Substitutions in a minibinder against an Xre-like antitoxin domain

The target is the antitoxin Xre-like helix-turn-helix domain-containing protein from Pseudomonadota.

Target sequence: MLEPVQFAPEDVTVQPVAEADKITAIVKAVVRAADAWGLSNTEAAALFDVPSATWSRMKAGTYKGTLDQDKVTRASLLIGLFKGLRLLFNGPLTYGWPKSANTGPGFNGRTPVQVMCDGGIPAMMKVRQHIDALRGGV

Starting binder sequence: DDDVDDDEIEDIYKFLEINGVDPKKFKKLYKEELKKKKGLTLKEVFEILKKVSPSDSIIFKNYKKFFL

Folding the sequences together gives this model.
């Protein structure tokens, strides 16, 4: 069997392996954030807006699909929130805040995870902005 | 050492802000207590929080969870 022309490393307009590696890294980071926050599979699937079976494959490292713009946006917001909390705090609040009830404006006794699951990307943007403002806007 | 250090008190200020509580009155009372004592424990700092937000049972529950 003749091997077709091997992919030239510098002569491709699209590198599917590089895109797949980026998707894998993004999914791994989202899974890490969800795990650190102690989210149930139901909560995490709702927060990332994927079917539960898809979330299970993402957790297992066997997800082979792509990420549309909605998922890329959700990932960016969640990863940014995760990093922001780690920069803001040094103790258990770093990972515990997202599932802790909050009486502040916009939470009204719900947890930040509940607010984000209910409100989707707009709510996730507001929560991210809230944390970023506490870090002095960095 | 059981006394709250500078890093811990800064975490408590941020804890107040992230939960929608202006830390200004809390900071004032904390500094006044430091004039009376060399240091304060996390339990003594909790008593200051009770004075600042006497009706907020959720913030008391969260403080106990994260600091006590």
């Amino acid at each position: 069997m003749l091997e077709p022309v091997q992919f030239a490393p510098e002569d491709v307009t699209v590198q599917p392996v590089a895109e797949a590696d980026k998707i894998t890294a993004i999914v791994k980071a989202v899974v890490r954030a969800a795990d650190a926050w102690g989210l149930s599979n139901t909560e995490a699937a709702a927060l990332f807006d994927v079917p539960s079976a898809t979330w299970s494959r993402m957790k297992a490292g066997t997800y082979k699909g792509t990420l549309d713009q909605d998922k890329v946006t959700r990932a960016s917001l969640l990863i940014g929130l995760f990093k922001g909390l780690r920069l803001l705090f040094n103790g258990p609040l770093t990972y515990g805040w997202p599932k802790s009830a909050n009486t502040g404006p916009g939470f009204n006794g719900r947890t930040p995870v509940q607010v984000m699951c209910d409100g989707g990307i707009p709510a996730m943007m507001k929560v991210r902005q809230h944390i970023d403002a506490l870090r002095g806007g960095v | 050492d059981d006394d709250v250090d500078d890093d811990e008190i800064e975490d408590i200020y941020k804890f107040l802000e992230i939960n929608g509580v202006d830390p200004k009155k809390f900071k004032k009372l904390y500094k006044e207590e430091l004039k009376k004592k060399k240091g304060l424990t996390l339990k003594e700092v909790f008593e200051i929080l009770k004075k600042v937000s006497p009706s907020d049972s959720i913030i008391f529950k969260n403080y106990k969870k994260f600091f006590l």

All structures here are computed, and every effect comes from comparing predicted interfaces rather than from measurement.

The first design carries I18L and D56N, which together improve predicted binding. On binder helix 1, leucine keeps isoleucine's contacts with the hydrophobic target residues F89, W97, I131 and L134, and also rests against H130. Binder loop residue 56 loses its hydrogen bond to target T103, and binder N62 loses one to target A101, while binder D7 and D11 gain contacts with target N90. Leucine may fit the patch better, but neither substitution is tested alone. Both enter the parent sequence, the best design so far, on which further substitutions are made.

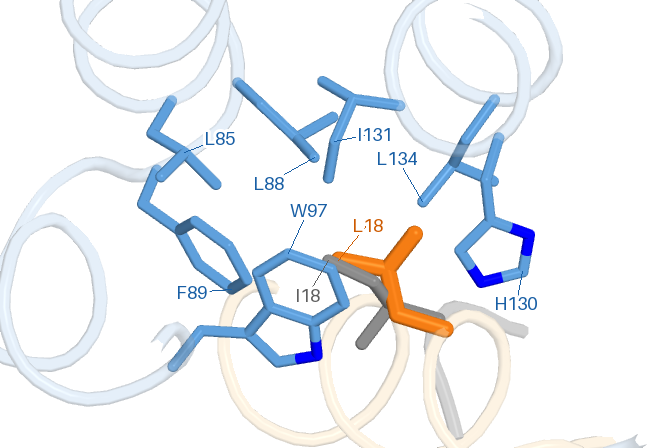
I18L beside target F89, W97, H130, I131 and L134, with the old side chain gray, the new one orange and target residues blue. Each close-up shows one of several predicted models, with close polar atoms joined by dashes; the text follows the consensus of the predictions, so the two can differ.

For the D11W and F67L variant, predicted affinity declines sharply. In the parent, D11 on helix 1 hydrogen bonds to the target loop at N90 and G91, and F67 on helix 4 touches target P92. The variant cannot be placed reliably, so its contacts are unknown. Bulky tryptophan probably cannot replace a small hydrogen bond acceptor, though F67L may contribute. Neither is kept.

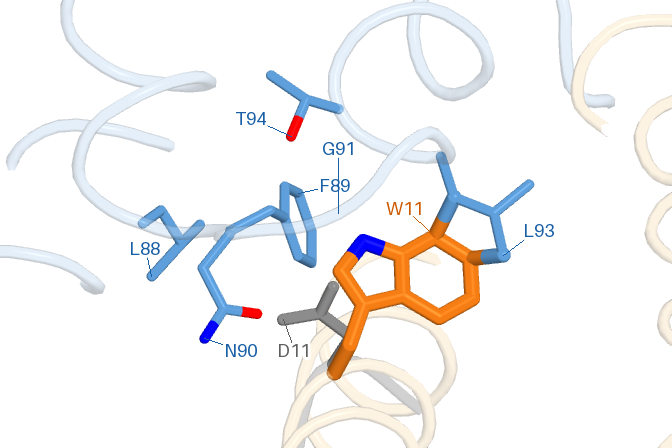
D11W beside target F89, N90 and G91.

With D11E and L18I, the binder is predicted to hold the target more loosely, and its position becomes uncertain. Isoleucine already occupies the target's hydrophobic patch in the starting design, so suspicion falls more on D11E. Glutamate keeps the charge, but its extra carbon may push the carboxylate out of line with target N90 and G91. The parent stays as it is.

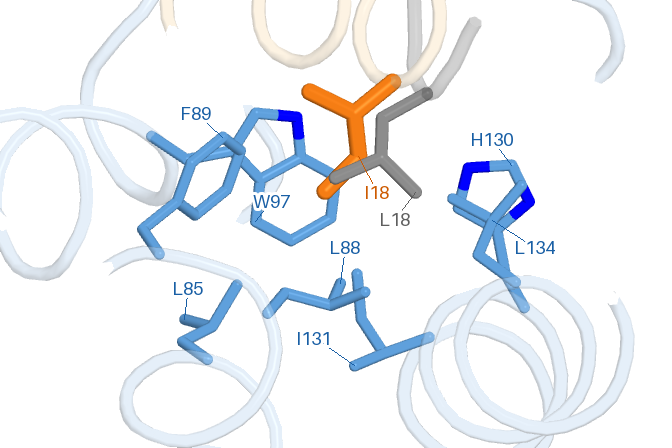
L18I among target F89, W97, I131 and L134.

Modelling suggests that D11N with K14E greatly loosens binding relative to the parent sequence, so both are discarded. Asparagine removes the charge facing the target's N90 loop, while glutamate reverses the charge of a helix 1 lysine that lies against target L88 and F89 and hydrogen bonds to the L88 backbone. No dependable complex emerges, and either change could be responsible.

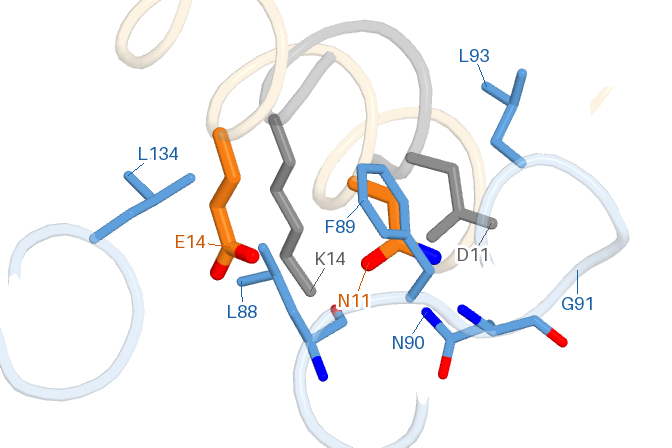
D11N and K14E laid onto the parent's pose, near target L88, F89, N90 and G91.

The D11K variant's predicted grip on the target is far looser than before, with no well-defined binding position. This substitution isolates binder position 11. Aspartate can accept hydrogen bonds from the backbone of target N90 and G91, whereas lysine is a long, positive donor that probably cannot serve the same partners. D11 stays.

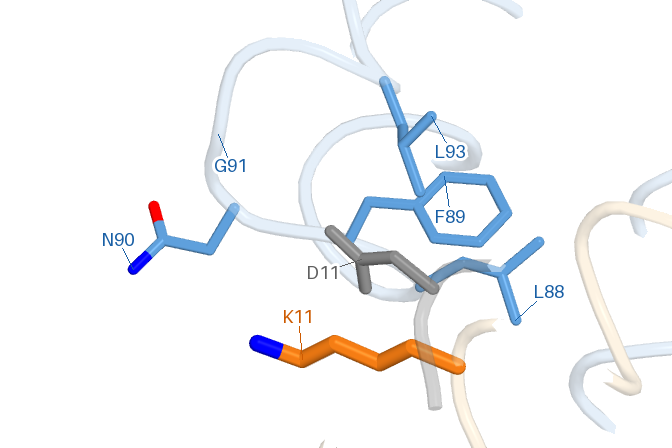
D11K next to target F89, N90 and G91.

Combining K14M and Y63F greatly weakens predicted binding, and the pair is dropped. Methionine removes the polar tip of the binder side chain beside target L88. Phenylalanine removes the hydroxyl from a helix 4 tyrosine that touches target L93. Without a trustworthy structure for the variant, the contacts cannot show which loss matters.

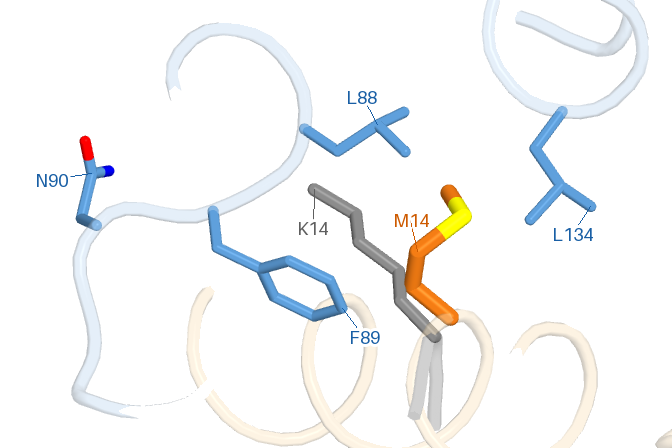
K14M near target L88, F89 and L134.

For the D11R and L18D variant, computed affinity falls steeply, and the binder has no clear placement. Arginine puts another long, positive side chain at the target's N90 loop. Aspartate brings a charge to the patch around target F89 and W97, where shedding water would be costly. Both are plausible causes, and neither is carried forward.

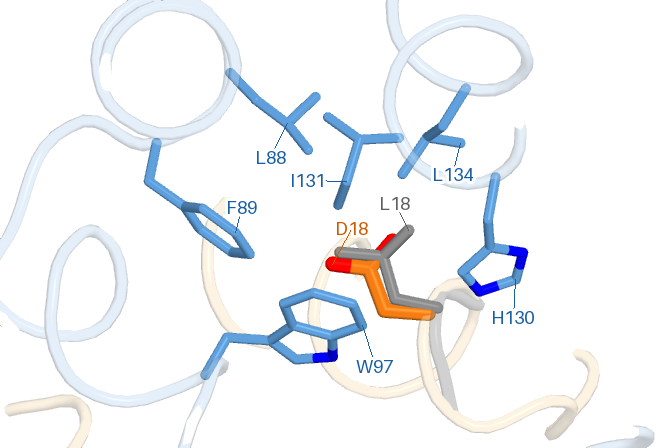
L18D laid onto the parent's pose, among target F89, W97, I131 and L134.

Given D11K and F67M, the binder is expected to attach much more loosely, and no reliable complex forms in the model. D11K alone already causes a large predicted loss, presumably by breaking the bonds to target N90 and G91. This rejected design therefore says little about whether methionine can replace binder F67 against target P92.

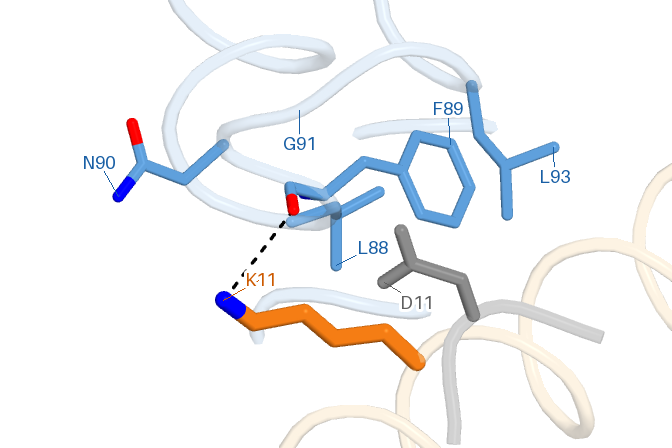
D11K near target N90, G91 and L93.

The modelled complex suggests that L18I with Y63F leaves binding about unchanged, so the parent is retained. Isoleucine keeps the main hydrophobic contacts but stops leaning on target H130, and binder residue 63 loses its contact with target L93. Binder D7 and D11 give up contacts with target N90, while binder N62 regains its bond to target A101. Tolerance of this pair points toward D11E and K14M as the likelier causes of the earlier losses in their designs.

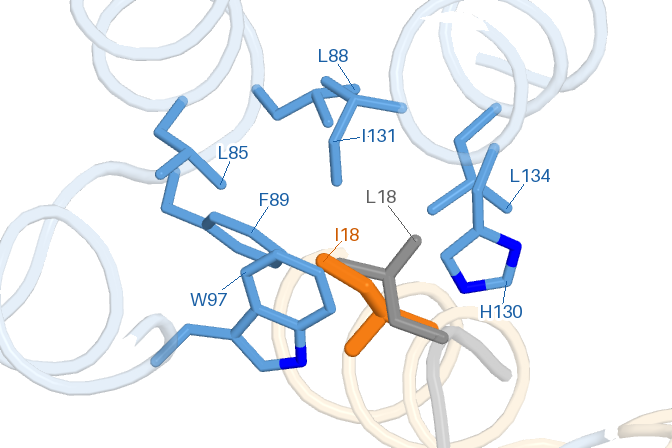
L18I beside target F89, W97, H130 and L134.

The N19S variant's predicted grip is tighter than before. On binder helix 1, asparagine hydrogen bonds to target W97, N102 and the backbone of A101. Serine gives up these bonds and engages target T103 through its own backbone, while the backbone of binder L18 gains a bond to target W97. Some packing is lost elsewhere, including that of binder L18 against target H130. The smaller residue may let the main chain settle more comfortably, a reminder that more side-chain bonds need not mean a better fit. N19S joins the parent sequence.

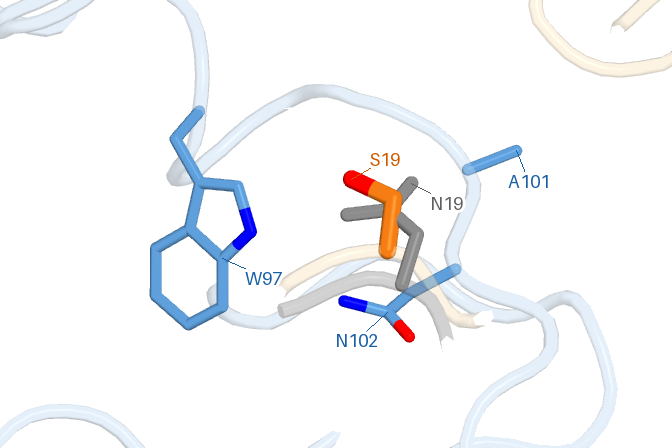
N19S near target W97, A101 and N102.

L18E severely weakens predicted binding and is rejected. The parent's leucine nestles among target F89, W97, I131 and L134, whereas the variant finds no convincing position. As a lone substitution, it supports the inference that this patch needs a nonpolar partner and cannot compensate for burying a carboxylate.

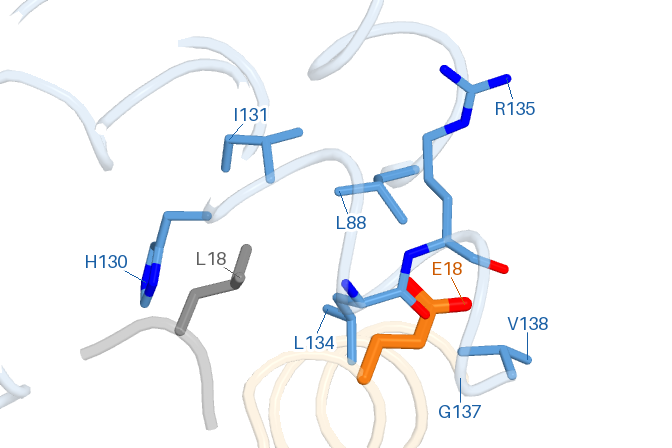
L18E laid onto the parent's pose, near target H130, I131 and L134.

For the D2N and E17R variant, predicted affinity holds about steady, and the parent is unchanged. Binder loop residue 2 makes no lasting target contact in either form. On helix 1, residue 17 touches target L134 as either glutamate or arginine, which suggests that the contact uses the side chain's carbon stem and depends little on charge.

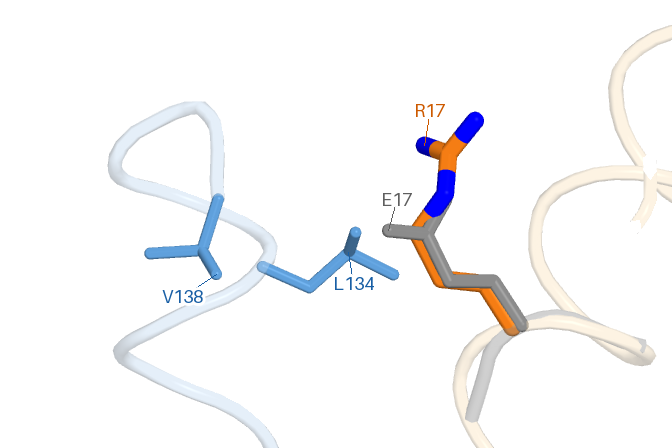
E17R beside target L134 and V138.

With I59K, the binder is predicted to bind much like the parent sequence. The isoleucine on helix 4 only grazes target S100, and lysine makes no persistent contact. This position seems peripheral enough to accept a charge, but the substitution brings no advantage and is not kept.

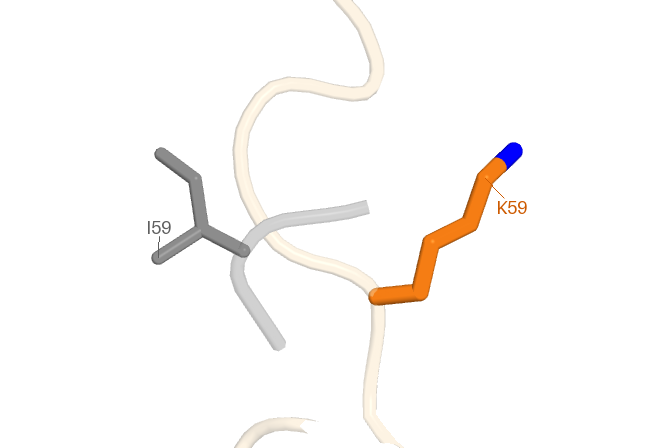
I59K with the old binder laid onto the new pose, and no target residue close enough to draw.

The modelled complex suggests that E8K, K14N, E17R and Y63F together tighten binding. Binder residues 8 and 63 have no stable target contact before or after, and residue 17 stays against target L134. Binder N14 rests on target L88 and F89 without lysine's hydrogen bond, so that bond appears dispensable here.

The binder also shifts. Its L18 regains target H130, its I58 meets target T103, and its S19 forms a backbone bond with target G104. In exchange, binder D11 loses its bond to target G91, and binder F15 leaves target F89 and W97. The gain may come from this repositioning, but no single substitution can be credited. All four enter the parent sequence.

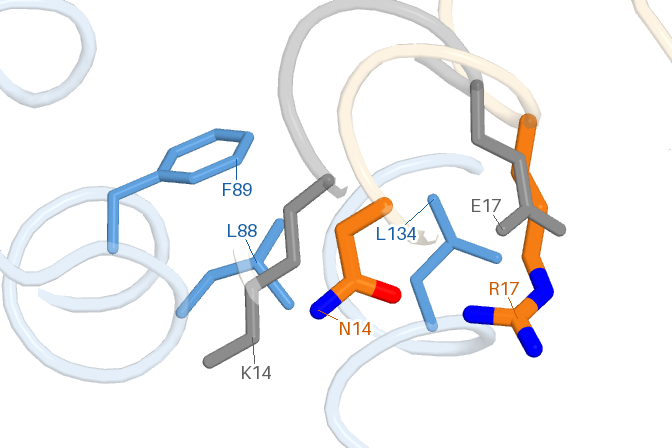
K14N and E17R beside target L88, F89 and L134.

With F15M and F60L, the predicted grip is far tighter than before, and both are carried forward. Methionine on binder helix 1 touches target L93 as phenylalanine does, and residue 60 on helix 4 has no regular target contact in either form. The gains appear elsewhere: binder D7 returns to target N90, and binder D11 recovers hydrogen bonds to the target's N90 side chain and G91 backbone. Replacing the rigid rings may help helix 1 seat itself, though the substituted residues' own contacts do not explain the result.

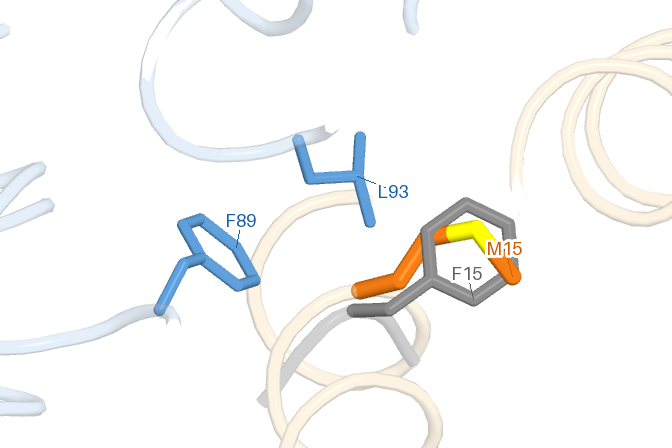
F15M beside target F89 and L93.

Pairing S19A with N62L strongly weakens predicted binding and leaves the complex poorly defined. In the parent, S19 bonds through its backbone to target T103 and G104, and N62 on helix 4 bonds to the backbone of target A101. Leucine's side chain cannot make that bond, but the first design improves without it. Unwelcome hydrophobic bulk, or a role for serine in shaping the local backbone, may also matter. Neither substitution is kept.

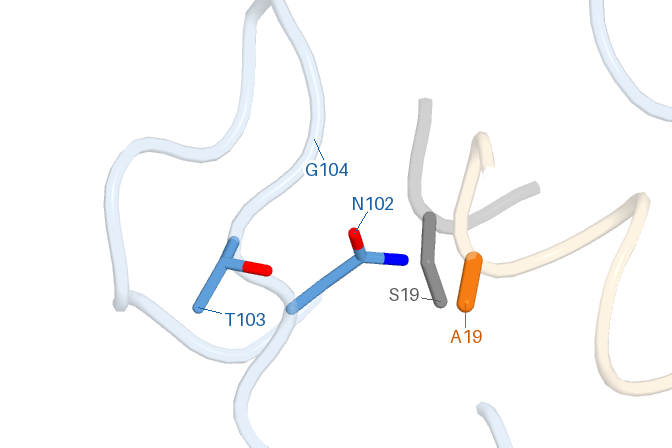
S19A near target N102, T103 and G104.

For the N14K, R17E, L18I and S19N variant, predicted affinity drops steeply, with no reliable placement, and the parent stands. These helix 1 positions face the target's hydrophobic patch and its loop around T103. Each substitution restores a starting residue, so none is inherently incompatible with the target. Their fit probably depends on the rest of the binder, which has since changed.

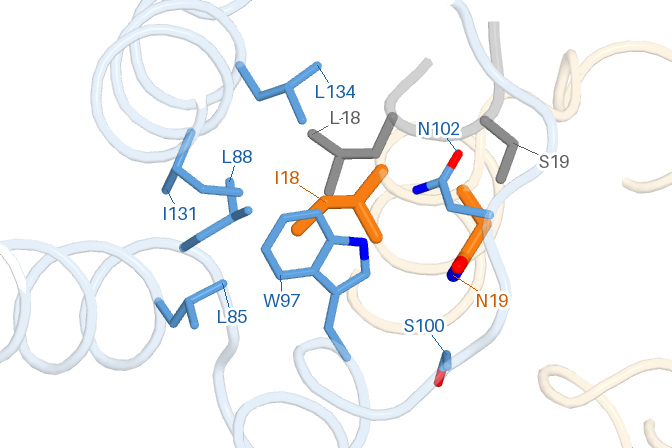
L18I and S19N near target W97, N102, I131 and L134.

The best design overall carries E8K, K14N, F15M, E17R, I18L, N19S, D56N, F60L and Y63F. It is predicted to bind far better than the starting design, and its interface is modelled with confidence.

Final binder sequence: DDDVDDDKIEDIYNMLRLSGVDPKKFKKLYKEELKKKKGLTLKEVFEILKKVSPSNSIILKNFKKFFL

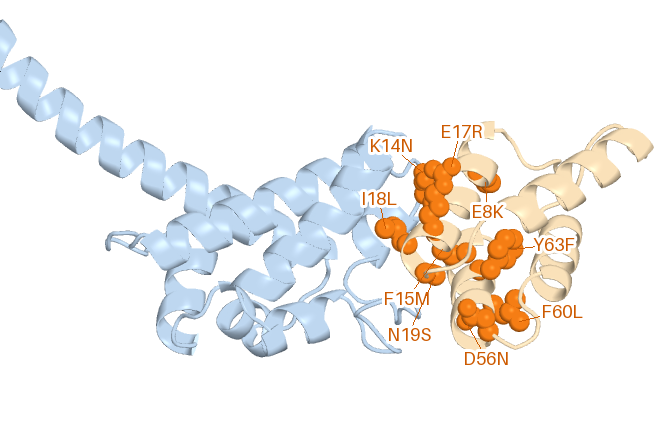
The whole final complex, with the target pale blue, the binder pale orange and side chains that differ from the start as orange spheres.

The predictions favor a binder with two anchors on helix 1. One is aspartate at position 11, hydrogen bonding to target N90 and G91. The other is a branched hydrophobic residue at position 18, leucine or in some backgrounds isoleucine, against target F89, W97, I131 and L134. Beside it, serine is preferred to asparagine at position 19, where the binder backbone meets target T103 and G104. Asparagine at binder position 14 and methionine at 15 are favored as parts of combinations, while position 17 accepts either charge.

Helix 4 supports these anchors. Binder F66 lies against target P92, L93, G96 and S100, binder F67 against target L93, and binder I58 and N62 at target A101, although none of these binder positions is tested alone. The predictions argue most directly against lysine at binder position 11 and a negative charge at 18. Every other replacement tried for D11 also appears in a poorer design, as do glutamate or methionine at 14 and the pairing of S19A with N62L.